The binder covered a mixed surface on EcfA2, the ATP-binding protein of an energy-coupling factor transporter from Staphylococcus aureus. Loops and short helices there presented exposed phenylalanines and leucines, with acidic and basic side chains around them.

Target sequence: MTIRFDNVSYTYQKGTPYQHQAIHDVNTEFEQGKYYAIVGQTGSGKSTLIQNINALLKPTTGTVTVDDITITHKTKDKYIRPVRKRIGMVFQFPESQLFEDTVEREMIFGPKNFKMNLDEAKNYAHRLLMDLGFSRDVMSQSPFQMSGGQMRKIAIVSILAMNPDIIVVDEPTAGLDPQSKRQVMRLLKSLQTDENKAIILISHDMNEVARYADEVIVMKEGSIVSQTSPKELFKDKKKLADWHIGLPEIVQLQYDFEQKYQTKLKDIALTEEAFVSLYKEWQHEK

Starting 65-residue minibinder: MKLKLTKEEFRKLADKFSEVYKKPLPDQKEWALVFADKDYLYYFKIIKKNKKTIEIELIKIEPND

Structure prediction before any mutation:
Amino acid sequence: MTIRFDNVSYTYQKGTPYQHQAIHDVNTEFEQGKYYAIVGQTGSGKSTLIQNINALLKPTTGTVTVDDITITHKTKDKYIRPVRKRIGMVFQFPESQLFEDTVEREMIFGPKNFKMNLDEAKNYAHRLLMDLGFSRDVMSQSPFQMSGGQMRKIAIVSILAMNPDIIVVDEPTAGLDPQSKRQVMRLLKSLQTDENKAIILISHDMNEVARYADEVIVMKEGSIVSQTSPKELFKDKKKLADWHIGLPEIVQLQYDFEQKYQTKLKDIALTEEAFVSLYKEWQHEK
Amino acid sequence: MKLKLTKEEFRKLADKFSEVYKKPLPDQKEWALVFADKDYLYYFKIIKKNKKTIEIELIKIEPND
């Protein structure tokens, strides 16, 4: 599955005195099996961009192509509905969508609507919940008797129960404790690596971006200003400053090390393990 | 129009339609339940919920084309 943006713009309240062009000249591509991060300041257009992915917003100009389906301003919802099954959207605070009296009923609500195999959907959701640290009897429990963090995990898995090819997540770990953040991020990565899904992550946490993303899309003032690897992004301190993007902690540590010892390691470490390897190599060549 | 339903009443109502599904509202962190029959889509905003009941409000009707 591939999603392509061709010269996409979107204008809120077009034709009124209050119109606002939120994105313009957007050209990009999302491929199944890759992990993308979208970063940028508040108001740079990230939320509007991802809403064009699932056609919750239709482009004002340009086209969004999902495999062989072209979405324009005029495309009718009935032609878009089959595409929405394949693209899972996890907006901020997804627990607000929960309403069923058991976890099981919450997991099969979407699959039932799309006439999927309910036993397979239940088994898939149950496995994902156990990976997130829930007990074996979670499916019979009520979401309304759970903590906010537990409800967040339930809501995320209810979207994944549809078995989408592409998963868009908007700050999925905001407000979670460190263990829950790690569990959610590991789950998302496993869907990419083990099930060949695409992940499209909006995050303000550069540690998450460095650890998990294959490509980073930087948005500024409604357009894409960069699409590179995390390593290439974090090499250019001047551009990061211009874009108001911070460094991951491990990259900051490496730069502090290089300044202290007046040296330059062979590569940029995106993880602690990578830094240790670069440090050992530097030590032997010293 | 607002409806306050038990979960059982909600499921009985949903069975009368060909489809019922969730849709996020574009500019809010709120959710709609979309009830579809062969002719129309009925958009109900979720207002309140607890273990026993759900309260929904009709906000939009459009053709099912």
């Amino acid at each position: 599955m591939t999603i392509r943006f061709d010269n996409v713009s979107y204008t809120y309240q077009k034709g009124t005195p209050y119109q606002h062009q939120a994105i313009h000249d957007v050209n990009t591509e999302f491929e199944q099996g890759k992990y993308y991060a979208i970063v940028g300041q508040t108001g740079s257009g990230k939320s509007t961009l991802i809403q064009n992915i699932n056609a919750l917003l239709k482009p004002t100009t340009g086209t969004v192509t999902v495999d062989d389906i072209t979405i324009t301003h005029k495309t009718k919802d009935k032609y878009i509905r089959p595409v929405r099954k394949r693209i899972g959207m996890v907006f901020q605070f997804p627990e607000s969508q929960l309403f069923e009296d058991t976890v099981e009923r919450e997991m099969i609500f979407g699959p039932k609507n799309f006439k999927m195999n309910l036993d397979e959907a239940k088994n898939y959701a149950h496995r994902l919940l156990m990976d997130l640290g829930f007990s074996r009897d979670v499916m019979s429990q009520s979401p309304f008797q759970m903590s906010g963090g537990q409800m967040r995990k339930i809501a995320i898995v209810s979207i994944l129960a549809m078995n989408p090819d592409i998963i868009v997540v908007d700050e999925p770990t905001a407000g979670l404790d460190p263990q829950s953040k790690r569990q959610v991020m590991r789950l998302l990565k496993s869907l990419q690596t083990d099930e060949n899904k695409a992940i499209i992550l909006i995050s303000h946490d550069m540690n998450e971006v460095a650890r998990y993303a294959d490509e980073v899309i930087v948005m500024k003032e409604g357009s894409i200003v960069s699409q590179t690897s995390p390593k290439e992004l974090f090499k250019d301190k001047k551009k990061l400053a211009d874009w108001h993007i911070g460094l991951p902690e491990i990259v900051q540590l490496q730069y502090d090390f290089e300044q202290k010892y007046q040296t330059k390691l062979k590569d940029i470490a995106l993880t602690e393990e990578a830094f240790v390897s670069l440090y050992k190599e530097w030590q032997h060549e010293k | 129009m607002k409806l306050k339903l038990t979960k059982e009443e909600f499921r009985k109502l949903a069975d009368k339609f060909s489809e019922v599904y969730k849709k996020p509202l574009p500019d809010q962190k709120e959710w709609a339940l979309v009830f579809a029959d062969k002719d129309y889509l009925y958009y109900f905003k979720i207002i309140k919920k607890n273990k026993k009941t759900i309260e929904i409000e009709l906000i939009k009707i459009e053709p099912n084309d």

All structures and binding effects here were predicted by computation, and none was measured. Each step mutated the parent, meaning the best design so far.

## Step 1: E19D/K51R

In the model, E19D/K51R appeared neutral for binding, so the parent stayed. The binder's D19 kept the glutamate's salt bridge to target R81 and added polar contacts with R84 and N113, but sat near acidic D77. Binder position 51 remained peripheral, while R11 lost its salt bridge to target D101. Gains and losses may have cancelled.

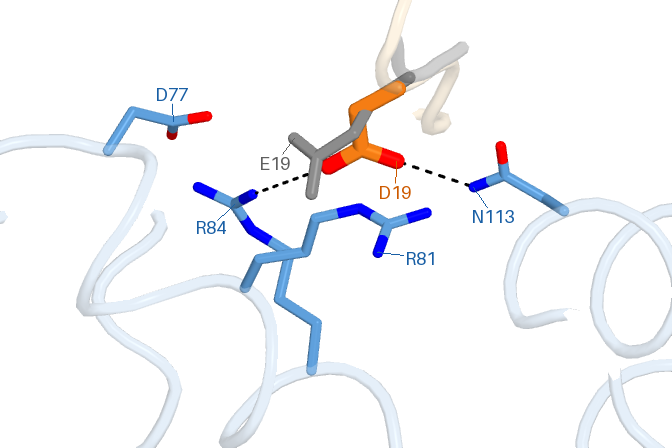
E19D near target D77, R81, R84 and N113, with the old side chain gray, the new one orange and target residues blue. Each close-up shows one of several predicted models, with close polar atoms joined by dashes; the discussion ignores those that don't recur across predictions.

## Step 2: Y21A/L41F

The predicted affinity of Y21A/L41F trailed the parent's by far, with no reliable binding pose. Neither original strand residue had touched the target consistently, so lost contacts offered no explanation. The changes may have disturbed the binder's fold.

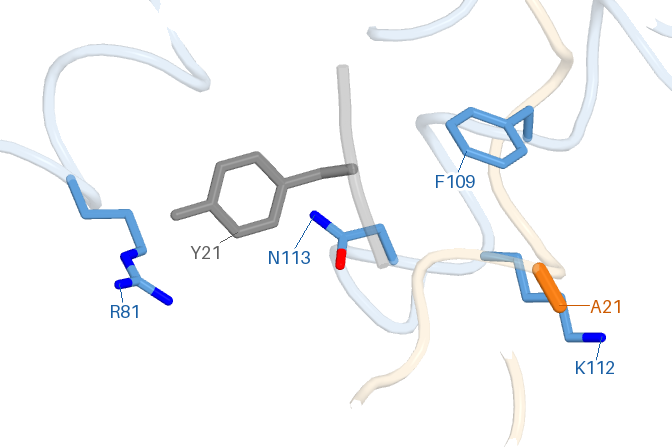
Y21A on the parent's pose, near target R81, F109, K112 and N113.

## Step 3: Y21D/P24L/L41V

Computed against the parent, Y21D/P24L/L41V was strongly negative for binding and could not be placed confidently. Of the original residues, only P24 had a steady contact, against target F91. Changing both Y21 and L41 again hinted at a structural role, though neither was tested alone.

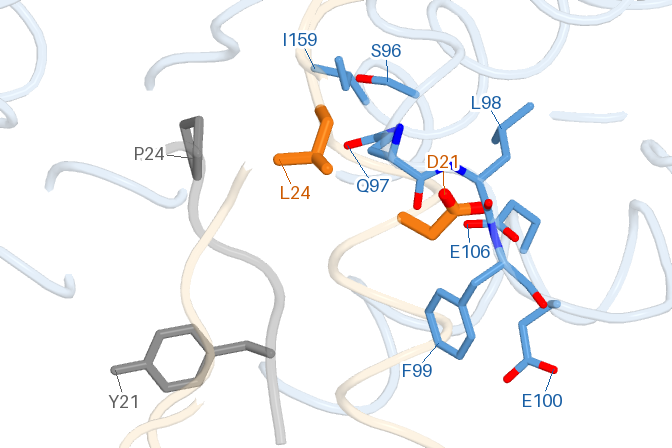
Y21D and P24L on the parent's pose, with target residues including Q97, F99 and E106.

## Step 4: P24W

P24W appeared to boost modelled binding and became the parent. The proline had rested against target F91, whereas tryptophan reached both F91 and L56. Its broad ring probably buried more of this hydrophobic patch. Binder K7 also picked up contact with target D101.

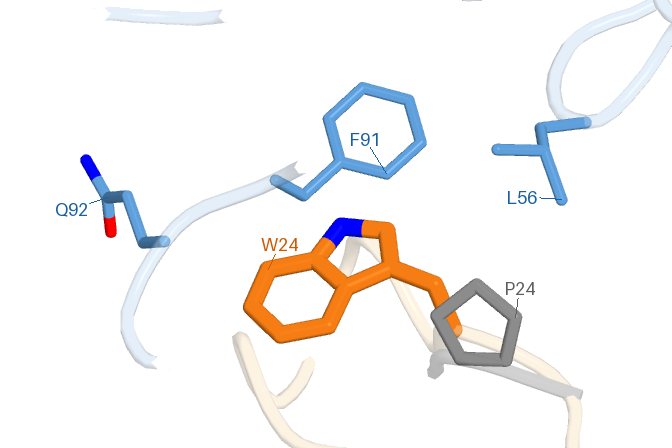
P24W beside target L56, F91 and Q92.

## Step 5: K23E/K49W

The expected affinity of K23E/K49W fell short of the parent's. Binder E23 turned a like-charge encounter with target R84 into a salt bridge. W49 added packing against target P143, but gave up the lysine's hydrogen bond to the S96 backbone. That loss may have outweighed the better charge match.

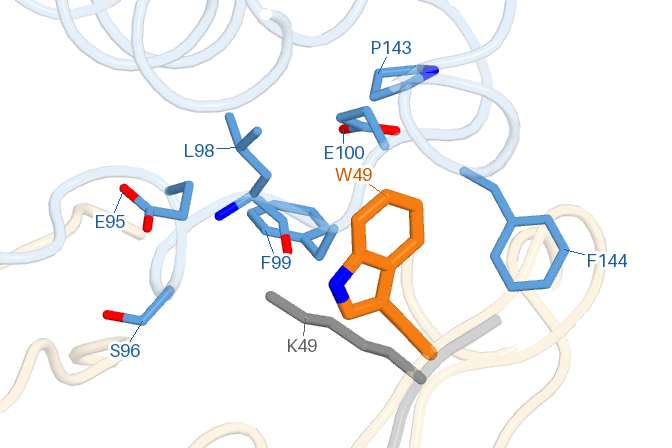
K49W among target S96, L98, F99, P143 and F144.

## Step 6: L33Y/I46V/D65Y

Compared with the parent, L33Y/I46V/D65Y computed as far worse for binding, leaving no dependable pose. Binder L33 had packed against target F99, I46 had grazed the same loop, and terminal D65 had only brushed K76 and K78. A tyrosine hydroxyl may have suited the greasy F99 site poorly, but no single mutation could be blamed.

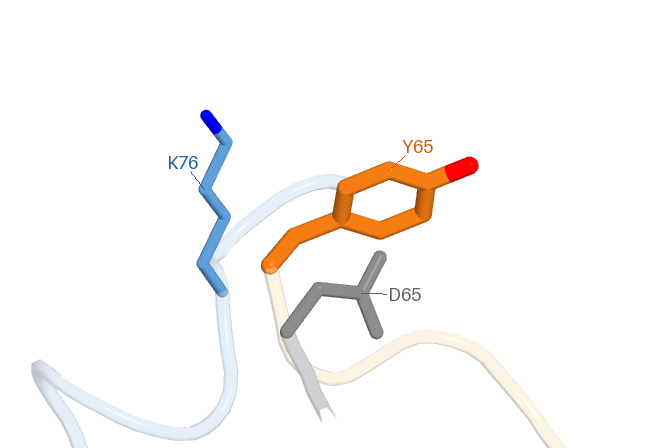
D65Y near target K76.

## Step 7: R11N/L33I

R11N/L33I appeared to compromise predicted binding. On the binder's helix, R11 had formed salt bridges with target E100 and D101, while the shorter asparagine merely skimmed R105. Binder I33 still packed on target F99, making the lost link to the acidic pair the likelier cause.

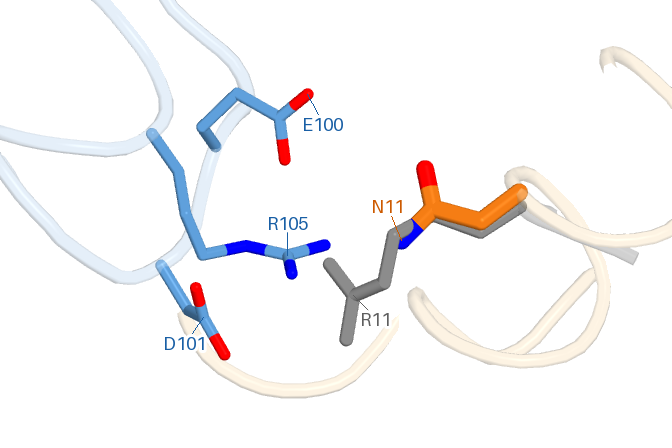
R11N near target E100, D101 and R105.

## Step 8: K7E/I46R

The modelled affinity of K7E/I46R lay far below the parent's. Binder E7 lost the lysine's hydrogen bond to the target's F99 backbone and put negative charge beside E100 and D101, although it paired with R105.

Binder R46 bonded to the backbone of target E95 and L98, while binder K49 lost its bonds to S96 and L98, and F10 came off F99. Charge repulsion and competition for the loop could both have contributed.

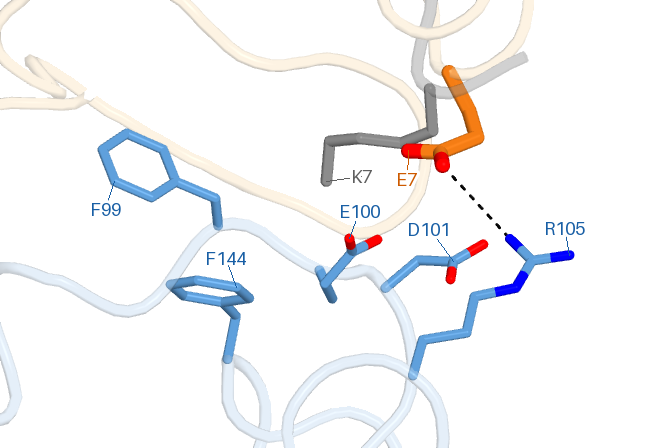
K7E near target F99, E100, D101 and R105.

## Step 9: R11W/K22S

The computed outcome for R11W/K22S was sharply negative for binding relative to the parent, and its placement was uncertain. Binder K22 had lain across target Q97, F99 and F109, bonded to the Q97 backbone and paired with E106. Serine was probably too short for those jobs, and W11 could not replace arginine's salt bridges.

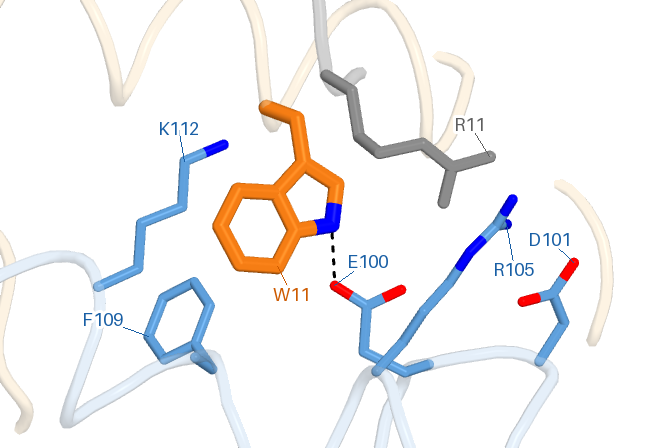
R11W near target E100, D101, R105 and F109.

## Step 10: N50D

In the prediction, N50D appeared to weaken binding. This binder loop position only grazed target F144 as either residue, and K7 lost contact with target D101. The added negative charge may have been unwelcome, but the contacts did not explain the drop.

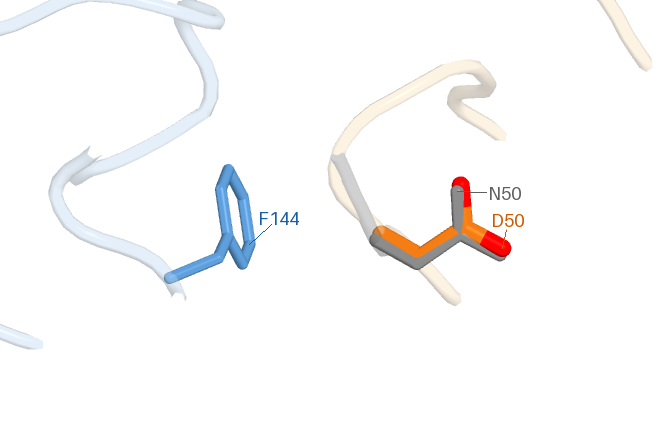
N50D beside target F144.

## Step 11: K22R/K49R

The predicted affinity conferred by K22R/K49R trailed the parent's. Binder R22 kept its polar contacts but stopped packing on target Q97 and F99. R49 gained a bond to the target's E95 backbone and contact with S96, yet no longer packed on L98 and F99. The lysines' slim hydrocarbon stems apparently mattered along with their charge.

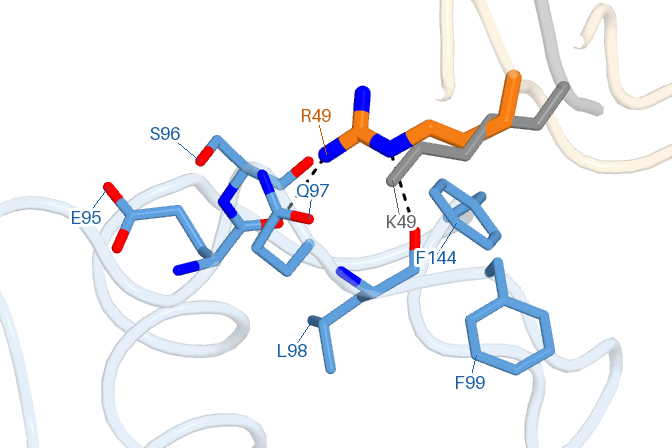
K49R beside the target stretch from E95 to F99, and F144.

## Step 12: E19I/W24L/D65N

Set against the parent, E19I/W24L/D65N computed as much worse for binding. Binder I19 traded the salt bridge with target R81 for packing on N113, L24 touched F91 but not L56, and N65 stayed marginal. Given step 4, losing the tryptophan was a plausible contributor.

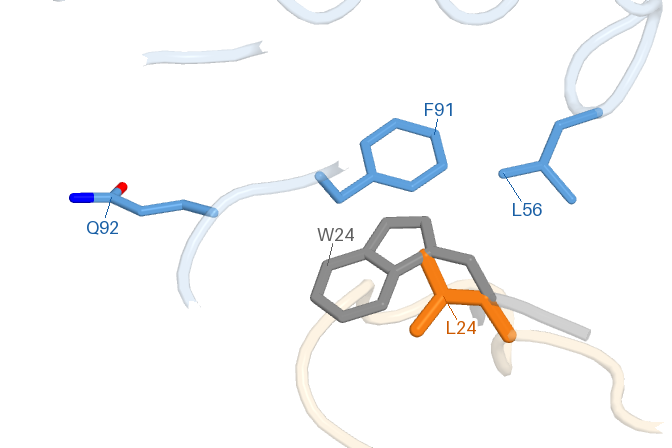
W24L near target L56, F91 and Q92.

## Step 13: R11H/K23Q

R11H/K23Q appeared to strengthen modelled binding and was carried forward. Binder H11 gave up arginine's salt bridges but hydrogen-bonded to target E100, which asparagine had not done. Q23 kept the packing on target L56 and hydrogen-bonded to R84.

Each mutation removed a positive charge near a target arginine, R105 or R84, so reduced repulsion may have helped. Binder P26 also gained contact with target L56, and N64 with R81.

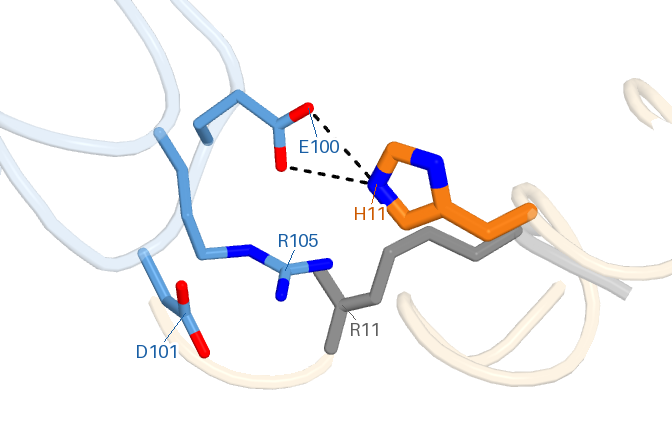
R11H near target E100, D101 and R105.

## Step 14: E19I/L33F/A36E

The expected affinity of E19I/L33F/A36E exceeded the parent's, and it became the new parent. Binder I19 packed on target N113 and F114, while F33 extended the leucine's contact with F99 to include F109. Binder F10 and H11 also settled against target F109.

E36, replacing an alanine with no steady contact, took over the salt bridge to target R81. Unlike step 12, this combination kept both that charge pair and W24, which may explain the contrast, though no mutation was isolated.

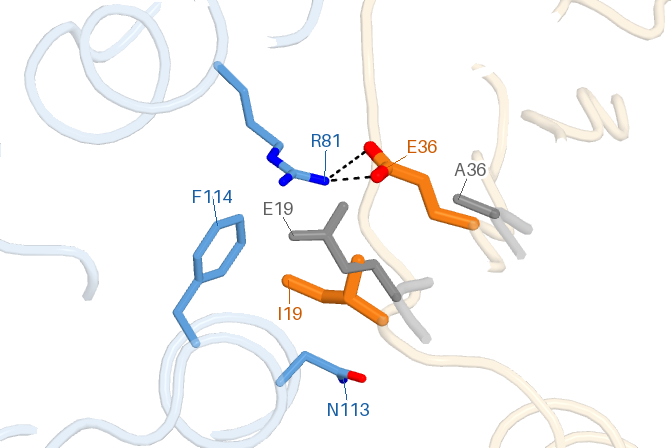
E19I and A36E near target R81, N113 and F114.

## Step 15: W24N/K51H

Computed against the parent, W24N/K51H was negative for binding. Binder N24 retained contact with target F91 but lost L56, and P26 slipped off target Q51 and L56. New packing by binder H51 on target F144, and by Q28 on Q51 and F91, apparently did not compensate.

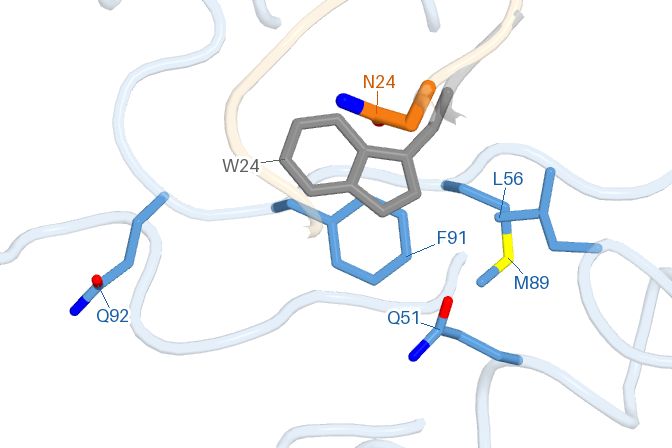
W24N near target Q51, L56, M89 and F91.

## Step 16: P26L

P26L appeared to compromise predicted binding. Leucine touched the same target residues as proline, Q51, L56 and L57, but binder W24 lost contact with L56. Proline's rigidity may have shaped the loop to hold the tryptophan in place.

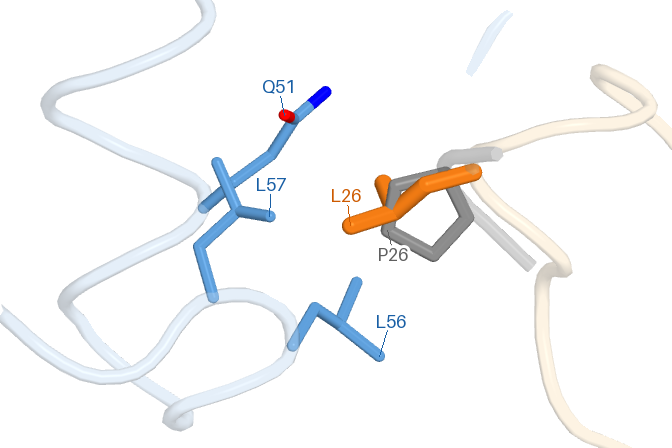
P26L beside target Q51, L56 and L57.

## What this target wants

The best design came from step 14 and carried R11H/E19I/K23Q/P24W/L33F/A36E. It was predicted to bind far better than the start, with a confidently modelled interface.

Final sequence: MKLKLTKEEFHKLADKFSIVYKQWLPDQKEWAFVFEDKDYLYYFKIIKKNKKTIEIELIKIEPND

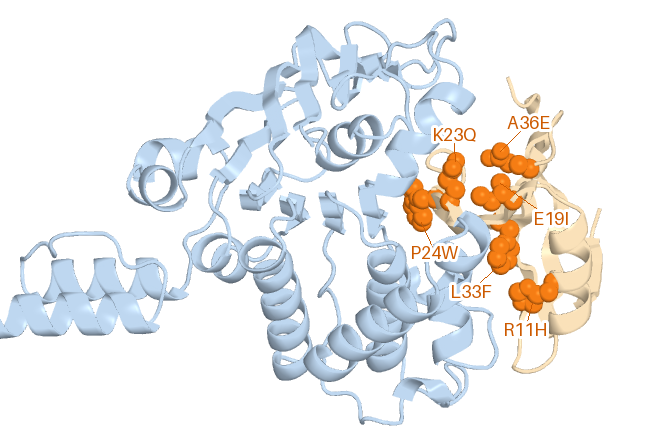
The final complex, with the target pale blue, the binder pale orange and side chains that differ from the start as orange spheres.

The predictions favored hydrophobic cover for the target's exposed rings. Binder F10 and F33 shared target F99 and F109, I54 added to F99, and I19 and Y21 met F114. The clearest evidence, from single mutations, supported a large aromatic at binder position 24 spanning target L56 and F91, with proline at 26. Binder W31 also packed on target F91.

They also favored lysines at binder positions 7, 22 and 49, which bonded to the target backbone from S96 to F99, with K22 pairing with target E106. The best design had neutral polar residues at 11 and 23, and an acid at 36 facing target R81. Most of these preferences rested on combined mutations.

The predictions argued against shrinking W24, swapping the lysines for bulkier, shorter or acidic residues, placing aspartate at 50, or changing Y21 and L41 together. A new salt bridge did not guarantee a predicted gain, especially when existing packing or backbone bonds were lost alongside it.